# Nanobody substitutions at the interface with a Streptomyces DUF1203 domain-containing protein

Target, a DUF1203 domain-containing protein from Streptomyces: MRRADDAGRPPVPVTDEEGGAPLRCCLRRSEPGESIVLVSYAPLRRWAAATGADPGPYDEQGPVFVHARKCAGPAGAELPFTGARRVVRRYSAAGHILGGRLVEDPDGFDAAFAEAFADPEVSLVHVRAVEYGCFLYEVRRG

Starting nanobody, numbered sequentially along the chain: EVQLVESGGGLVQAGGSLRLSCVASGITFSNYLMAWYRQPPGNERDWVATILSRGEFYADSVKGRFTVSRDNAKNTLYLQMNSLEPEDTATYYCWDFLRGIWGQGTLVTVSS

All structures and changes in binding described here are computational predictions, and none has been confirmed by experiment.

## CDR1 and CDR2 at the target's helix and adjoining loop

Trial 1 makes the CDR1 substitution L33→V in the starting design, which is the initial reference. L33 rests against target L79, F113 and V139. The change is predicted to weaken binding, and the variant cannot be placed reliably on the target. Valine is probably too short to fill this hydrophobic meeting point of loop, helix and strand.

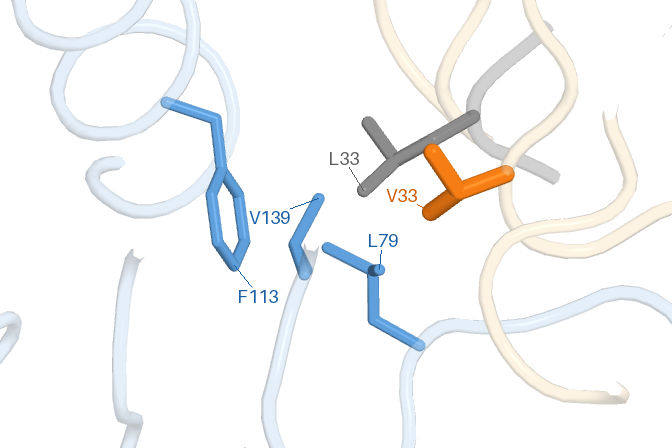
L33→V beside target L79, F113 and V139, with the old side chain in gray, the new one in orange and target residues in blue. Each close-up shows one of several predicted models, with close polar atoms joined by dashes; only those that persist from model to model count as bonds in the text.

Trial 2 tests L52→H in CDR2, where the leucine lies against D110 and A114 of the target helix. Weaker binding is predicted, with no dependable bound arrangement. The more polar histidine may be a poor partner for the nonpolar surface around A114.

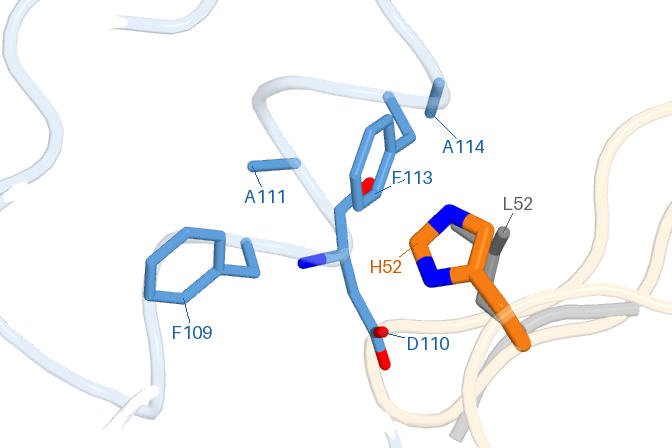
L52→H, overlaid on the earlier design's pose, near target D110, F113 and A114.

Trial 3 introduces N31→T at a CDR1 residue that only grazes target A77. This substitution is predicted to weaken binding and leaves the docking uncertain. So marginal a contact does not explain the result.

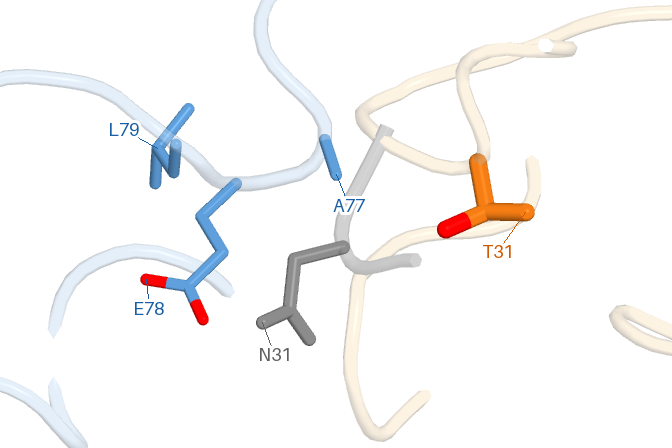
N31→T, overlaid on the earlier design's pose, near target A77, E78 and L79.

## CDR3 at the C-terminal strand, and CDR1 at the loop

Trial 4 places G100→Y in CDR3, where the glycine has no persistent contact with the target. The substitution is predicted to strengthen binding, and the variant becomes the reference. Y100 lies against target E138 and R140 and hydrogen-bonds to the E138 backbone. Using this stretch of strand apparently outweighs the loss of the contacts that binder Y37 and F97 make with target R141 in the starting design.

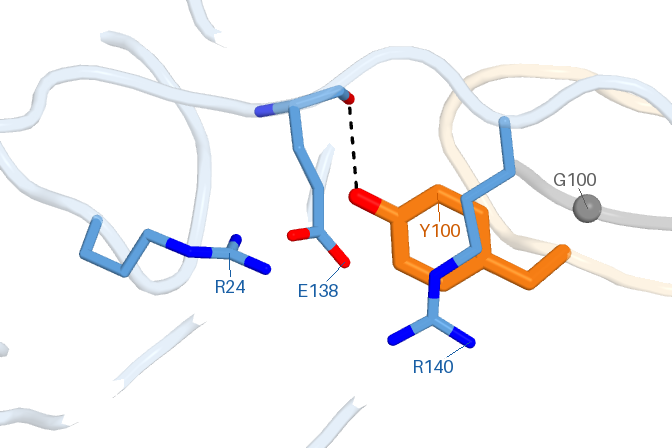
G100→Y with target R24, E138 and R140.

Trial 5 combines Y32→L in CDR1 with F97→V in CDR3. Y32 lies along the target loop from A77 to P80, while F97 touches target F117, V139 and R140 and shares a main-chain hydrogen bond with R140. Together the substitutions are predicted to weaken binding greatly, and no credible complex emerges. Both shrink a side chain and probably leave surface uncovered, but their effects cannot be separated.

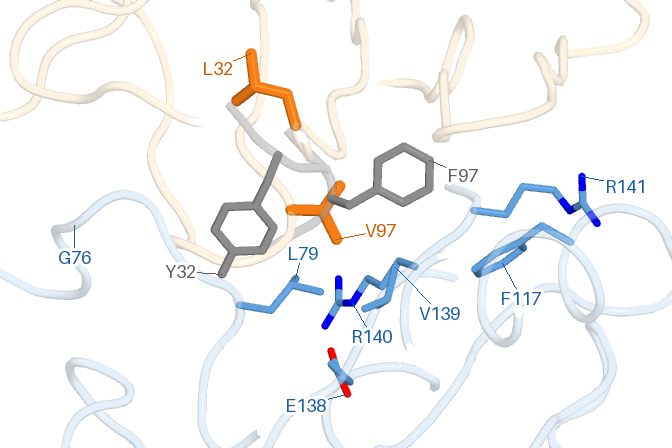
Y32→L and F97→V with target G76, L79, F117 and E138 to R141.

Trial 6, Y100→E, replaces the tyrosine that lies on target E138 and R140 and bonds to the E138 backbone. The prediction is for much weaker binding, without a well-defined pose. Glutamate lacks the ring and cannot ordinarily donate a hydrogen bond, and its charge may be repelled by E138 despite the nearby R140.

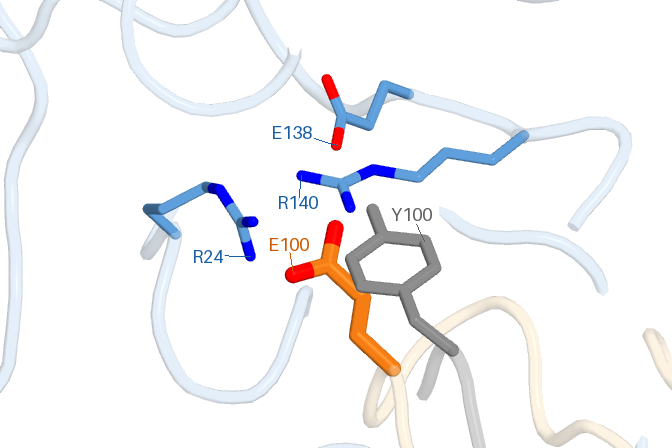
Y100→E with target R24, E138 and R140.

## CDR2 on the helix and CDR3 on the strand

Trial 7 pairs L52→F with F57→Y, both in CDR2. In the reference, L52 touches target D110 and F57 touches target A114. The pair is predicted to strengthen binding, and both substitutions are carried forward. F52 spans D110, F113 and A114, while Y57 stays on A114. Binder R54 also settles against target D107 and D110, and binder Y32 loses contact with P80. Broader nonpolar coverage of the helix by F52 is a plausible cause, consistent with the histidine result, although neither substitution is tested alone.

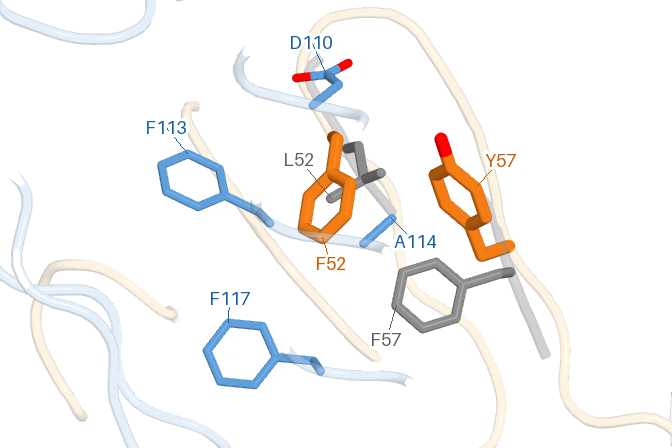
L52→F and F57→Y with target D110, F113, A114 and F117.

Trial 8 applies Y100→G to the new reference, in which Y100 touches target E138 and R140 and hydrogen-bonds to both the backbone and side chain of E138. Restoring glycine is predicted to weaken binding sharply, and the nanobody's placement becomes uncertain. The altered CDR2 apparently cannot make up for the missing tyrosine contacts.

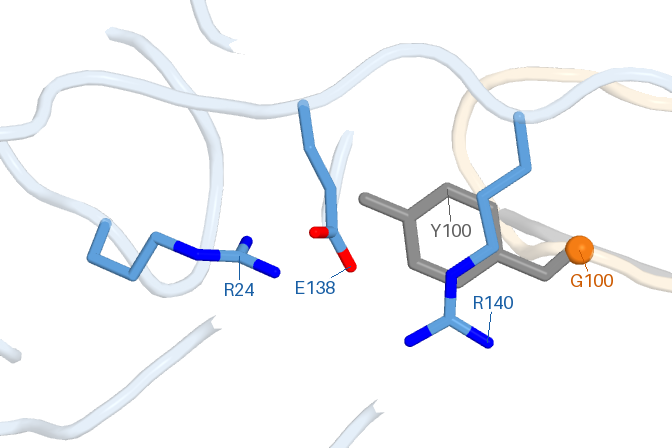
Y100→G, overlaid on the earlier design's pose, with target R24, E138 and R140.

Trial 9 tries Y100→N at the same contact with target E138 and R140. This too is predicted to weaken binding greatly, with no reliable model of the complex. Asparagine can donate hydrogen bonds, but it probably has neither the reach nor the flat surface of tyrosine.

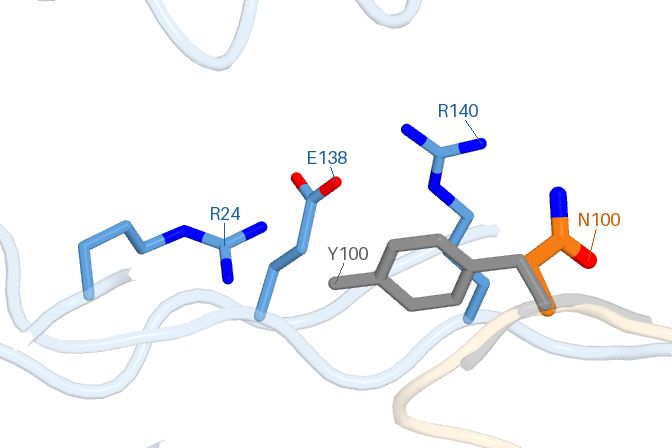
Y100→N, overlaid on the earlier design's pose, with target R24, E138 and R140.

Trial 10 joins R54→Y in CDR2 to Y100→R in CDR3. R54 lies against target D107 and D110, forming a salt bridge with D107 and a hydrogen bond from its own backbone to D110, while Y100 engages E138 and R140. A large weakening of binding is predicted, and the docking is unresolved. One substitution removes a positive charge from an acidic patch, and the other trades the ring for a positive charge beside R140. Either or both could be responsible.

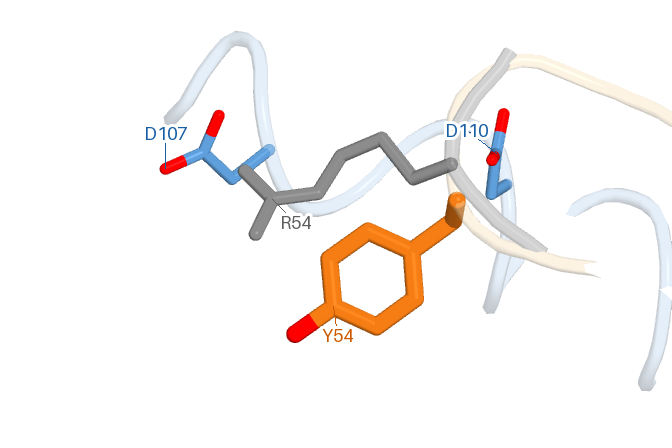
R54→Y, overlaid on the earlier design's pose, with target D107 and D110.

Trial 11 makes S53→D in CDR2. The serine touches target L79 and hydrogen-bonds to target D110 through both its backbone and side chain. Aspartate is predicted to weaken binding severely and yields no convincing pose. A carboxylate here would probably repel D110 and sit poorly against the hydrophobic L79.

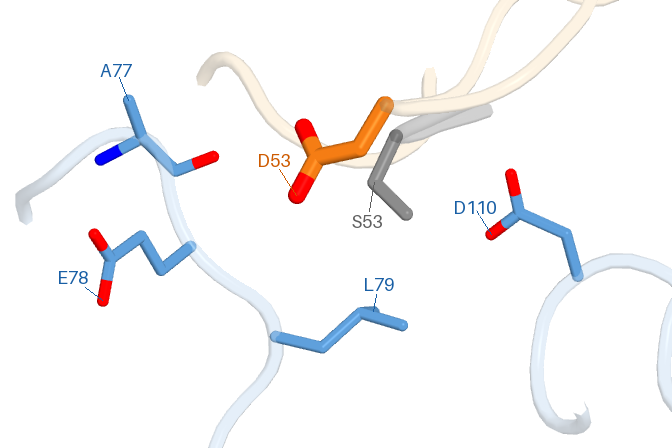
S53→D, overlaid on the earlier design's pose, with target A77, E78, L79 and D110.

## CDR3 between the strand and the loop

Trial 12 examines L98→H, at a binder residue that nestles against target L27 and Y137. Much weaker binding is predicted, and the variant has no settled position on the target. These strand residues offer a largely hydrophobic surface, which probably suits leucine better than a polar ring.

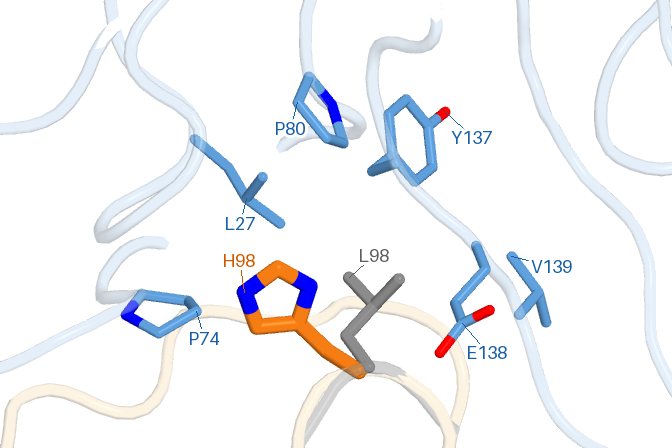
L98→H, overlaid on the earlier design's pose, with target L27, P74, P80 and Y137 to V139.

Trial 13 turns to R99→Y. The binder's arginine lies against target P74 and hydrogen-bonds to its backbone. The exchange is predicted to weaken binding considerably, again without a trustworthy pose. The long, flexible arginine may reach the loop's carbonyl from an angle that a rigid tyrosine cannot match.

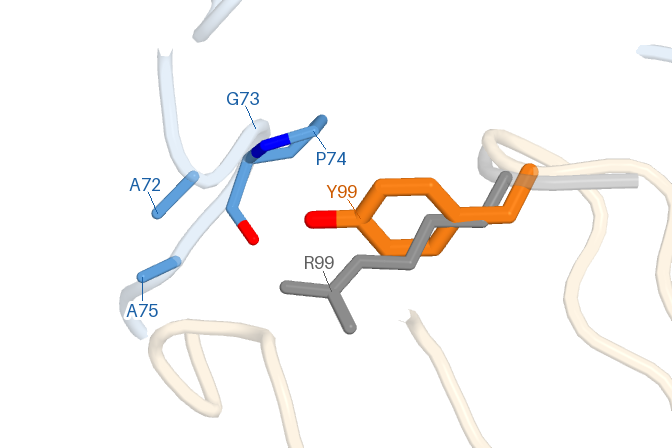
R99→Y, overlaid on the earlier design's pose, with target A72 to A75.

Trial 14 makes F97→M, replacing the ring that touches target F117, V139 and R140 at a position that also forms a main-chain hydrogen bond with R140. Methionine is predicted to strengthen binding and is kept in the reference. M97 retains that bond and the contacts with F117 and V139, though it no longer packs against R140, and binder S53 loses its side-chain bond to D110. No new contact accounts for the gain. A long, flexible side chain may simply fit better here than the rigid phenylalanine or the short valine of trial 5.

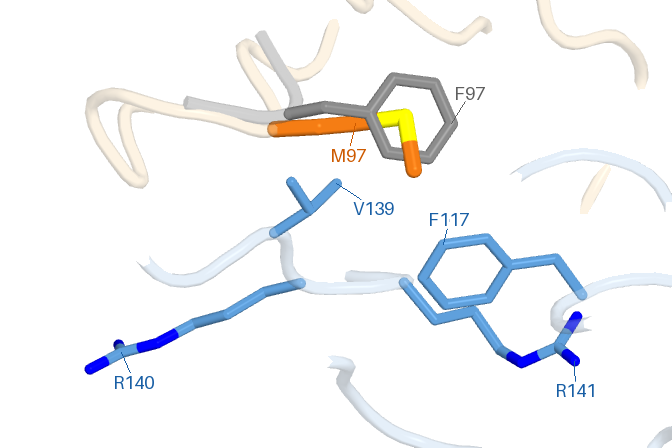
F97→M with target F117, V139, R140 and R141.

Trial 15 introduces Y100→M, where the tyrosine still rests on target E138 and R140 and bonds to the E138 backbone. The substitution is predicted to weaken binding greatly. M100 touches both residues but lacks the hydrogen bond. Elsewhere, binder L98 gains a contact with target P80, S53 loses contact with L79, and the G55 backbone loses a hydrogen bond to D110. Taken together, the variants at position 100 suggest that it needs both a broad ring and a far-reaching hydrogen-bond donor.

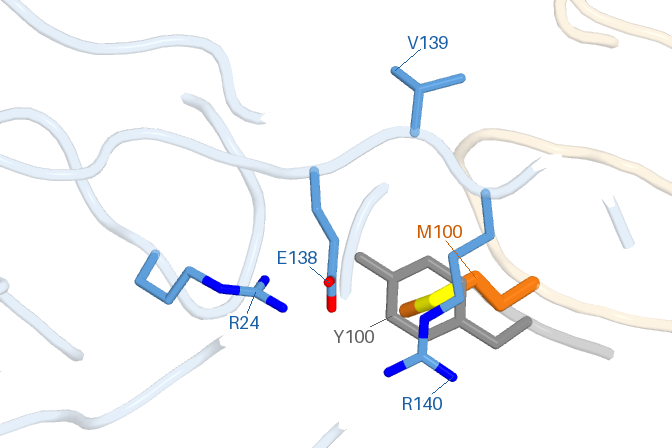
Y100→M with target R24 and E138 to R140.

## CDR2 beside target A114

Trial 16 tests Y57→R at a binder residue that touches target A114. Stronger binding is predicted, and the arginine is retained. R57 also lies against A114, presumably through its aliphatic stem, and forms no new salt bridge or hydrogen bond to the target. The contacts therefore leave the gain unexplained.

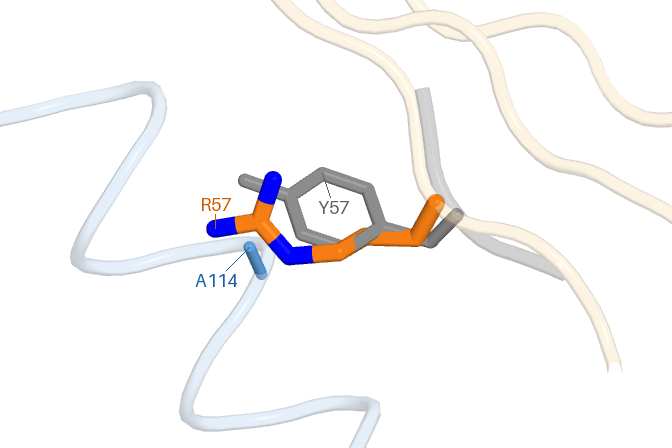
Y57→R with target A114.

## The interface as a whole

The best design comes from trial 16 and differs from the start by L52→F, F57→R, F97→M and G100→Y. Its interface is modelled with confidence, and it is predicted to bind much more strongly than the starting nanobody.

Best design: EVQLVESGGGLVQAGGSLRLSCVASGITFSNYLMAWYRQPPGNERDWVATIFSRGERYADSVKGRFTVSRDNAKNTLYLQMNSLEPEDTATYYCWDMLRYIWGQGTLVTVSS

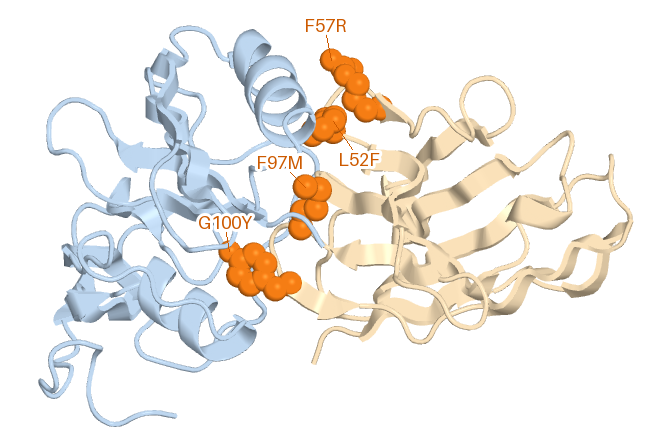
The final complex, with the target in pale blue, the binder in pale orange and side chains that differ from the start as orange spheres.

The predictions favor a hydrophobic center, with binder L33 against target L79, F113 and V139, M97 against F117 and V139, and L98 against L27 and Y137. Along the target's C-terminal strand they favor tyrosine at binder position 100, which combines packing with a hydrogen bond to the E138 backbone. Position 97 pairs with the R140 main chain, while binder W95, Y37 and W102 hold the target's tail.

On the target helix, the favored CDR2 has a large nonpolar residue at 52, a small uncharged one at 53 and arginine at 57, with the backbone of 53 to 55 bonding to D110. Binder R54 pairs with D107, and on the target loop Y32 covers G76 to P80 while R99 bonds to P74. The evidence for F52, R54 and Y32 is less direct, because those trials change another position as well.

The predictions disfavor shortening binder residue 33, placing histidine on the nonpolar surfaces at 52 or 98, and adding negative charge beside target D110 or E138. They also disfavor threonine at 31, tyrosine at 99 and every replacement tried for Y100.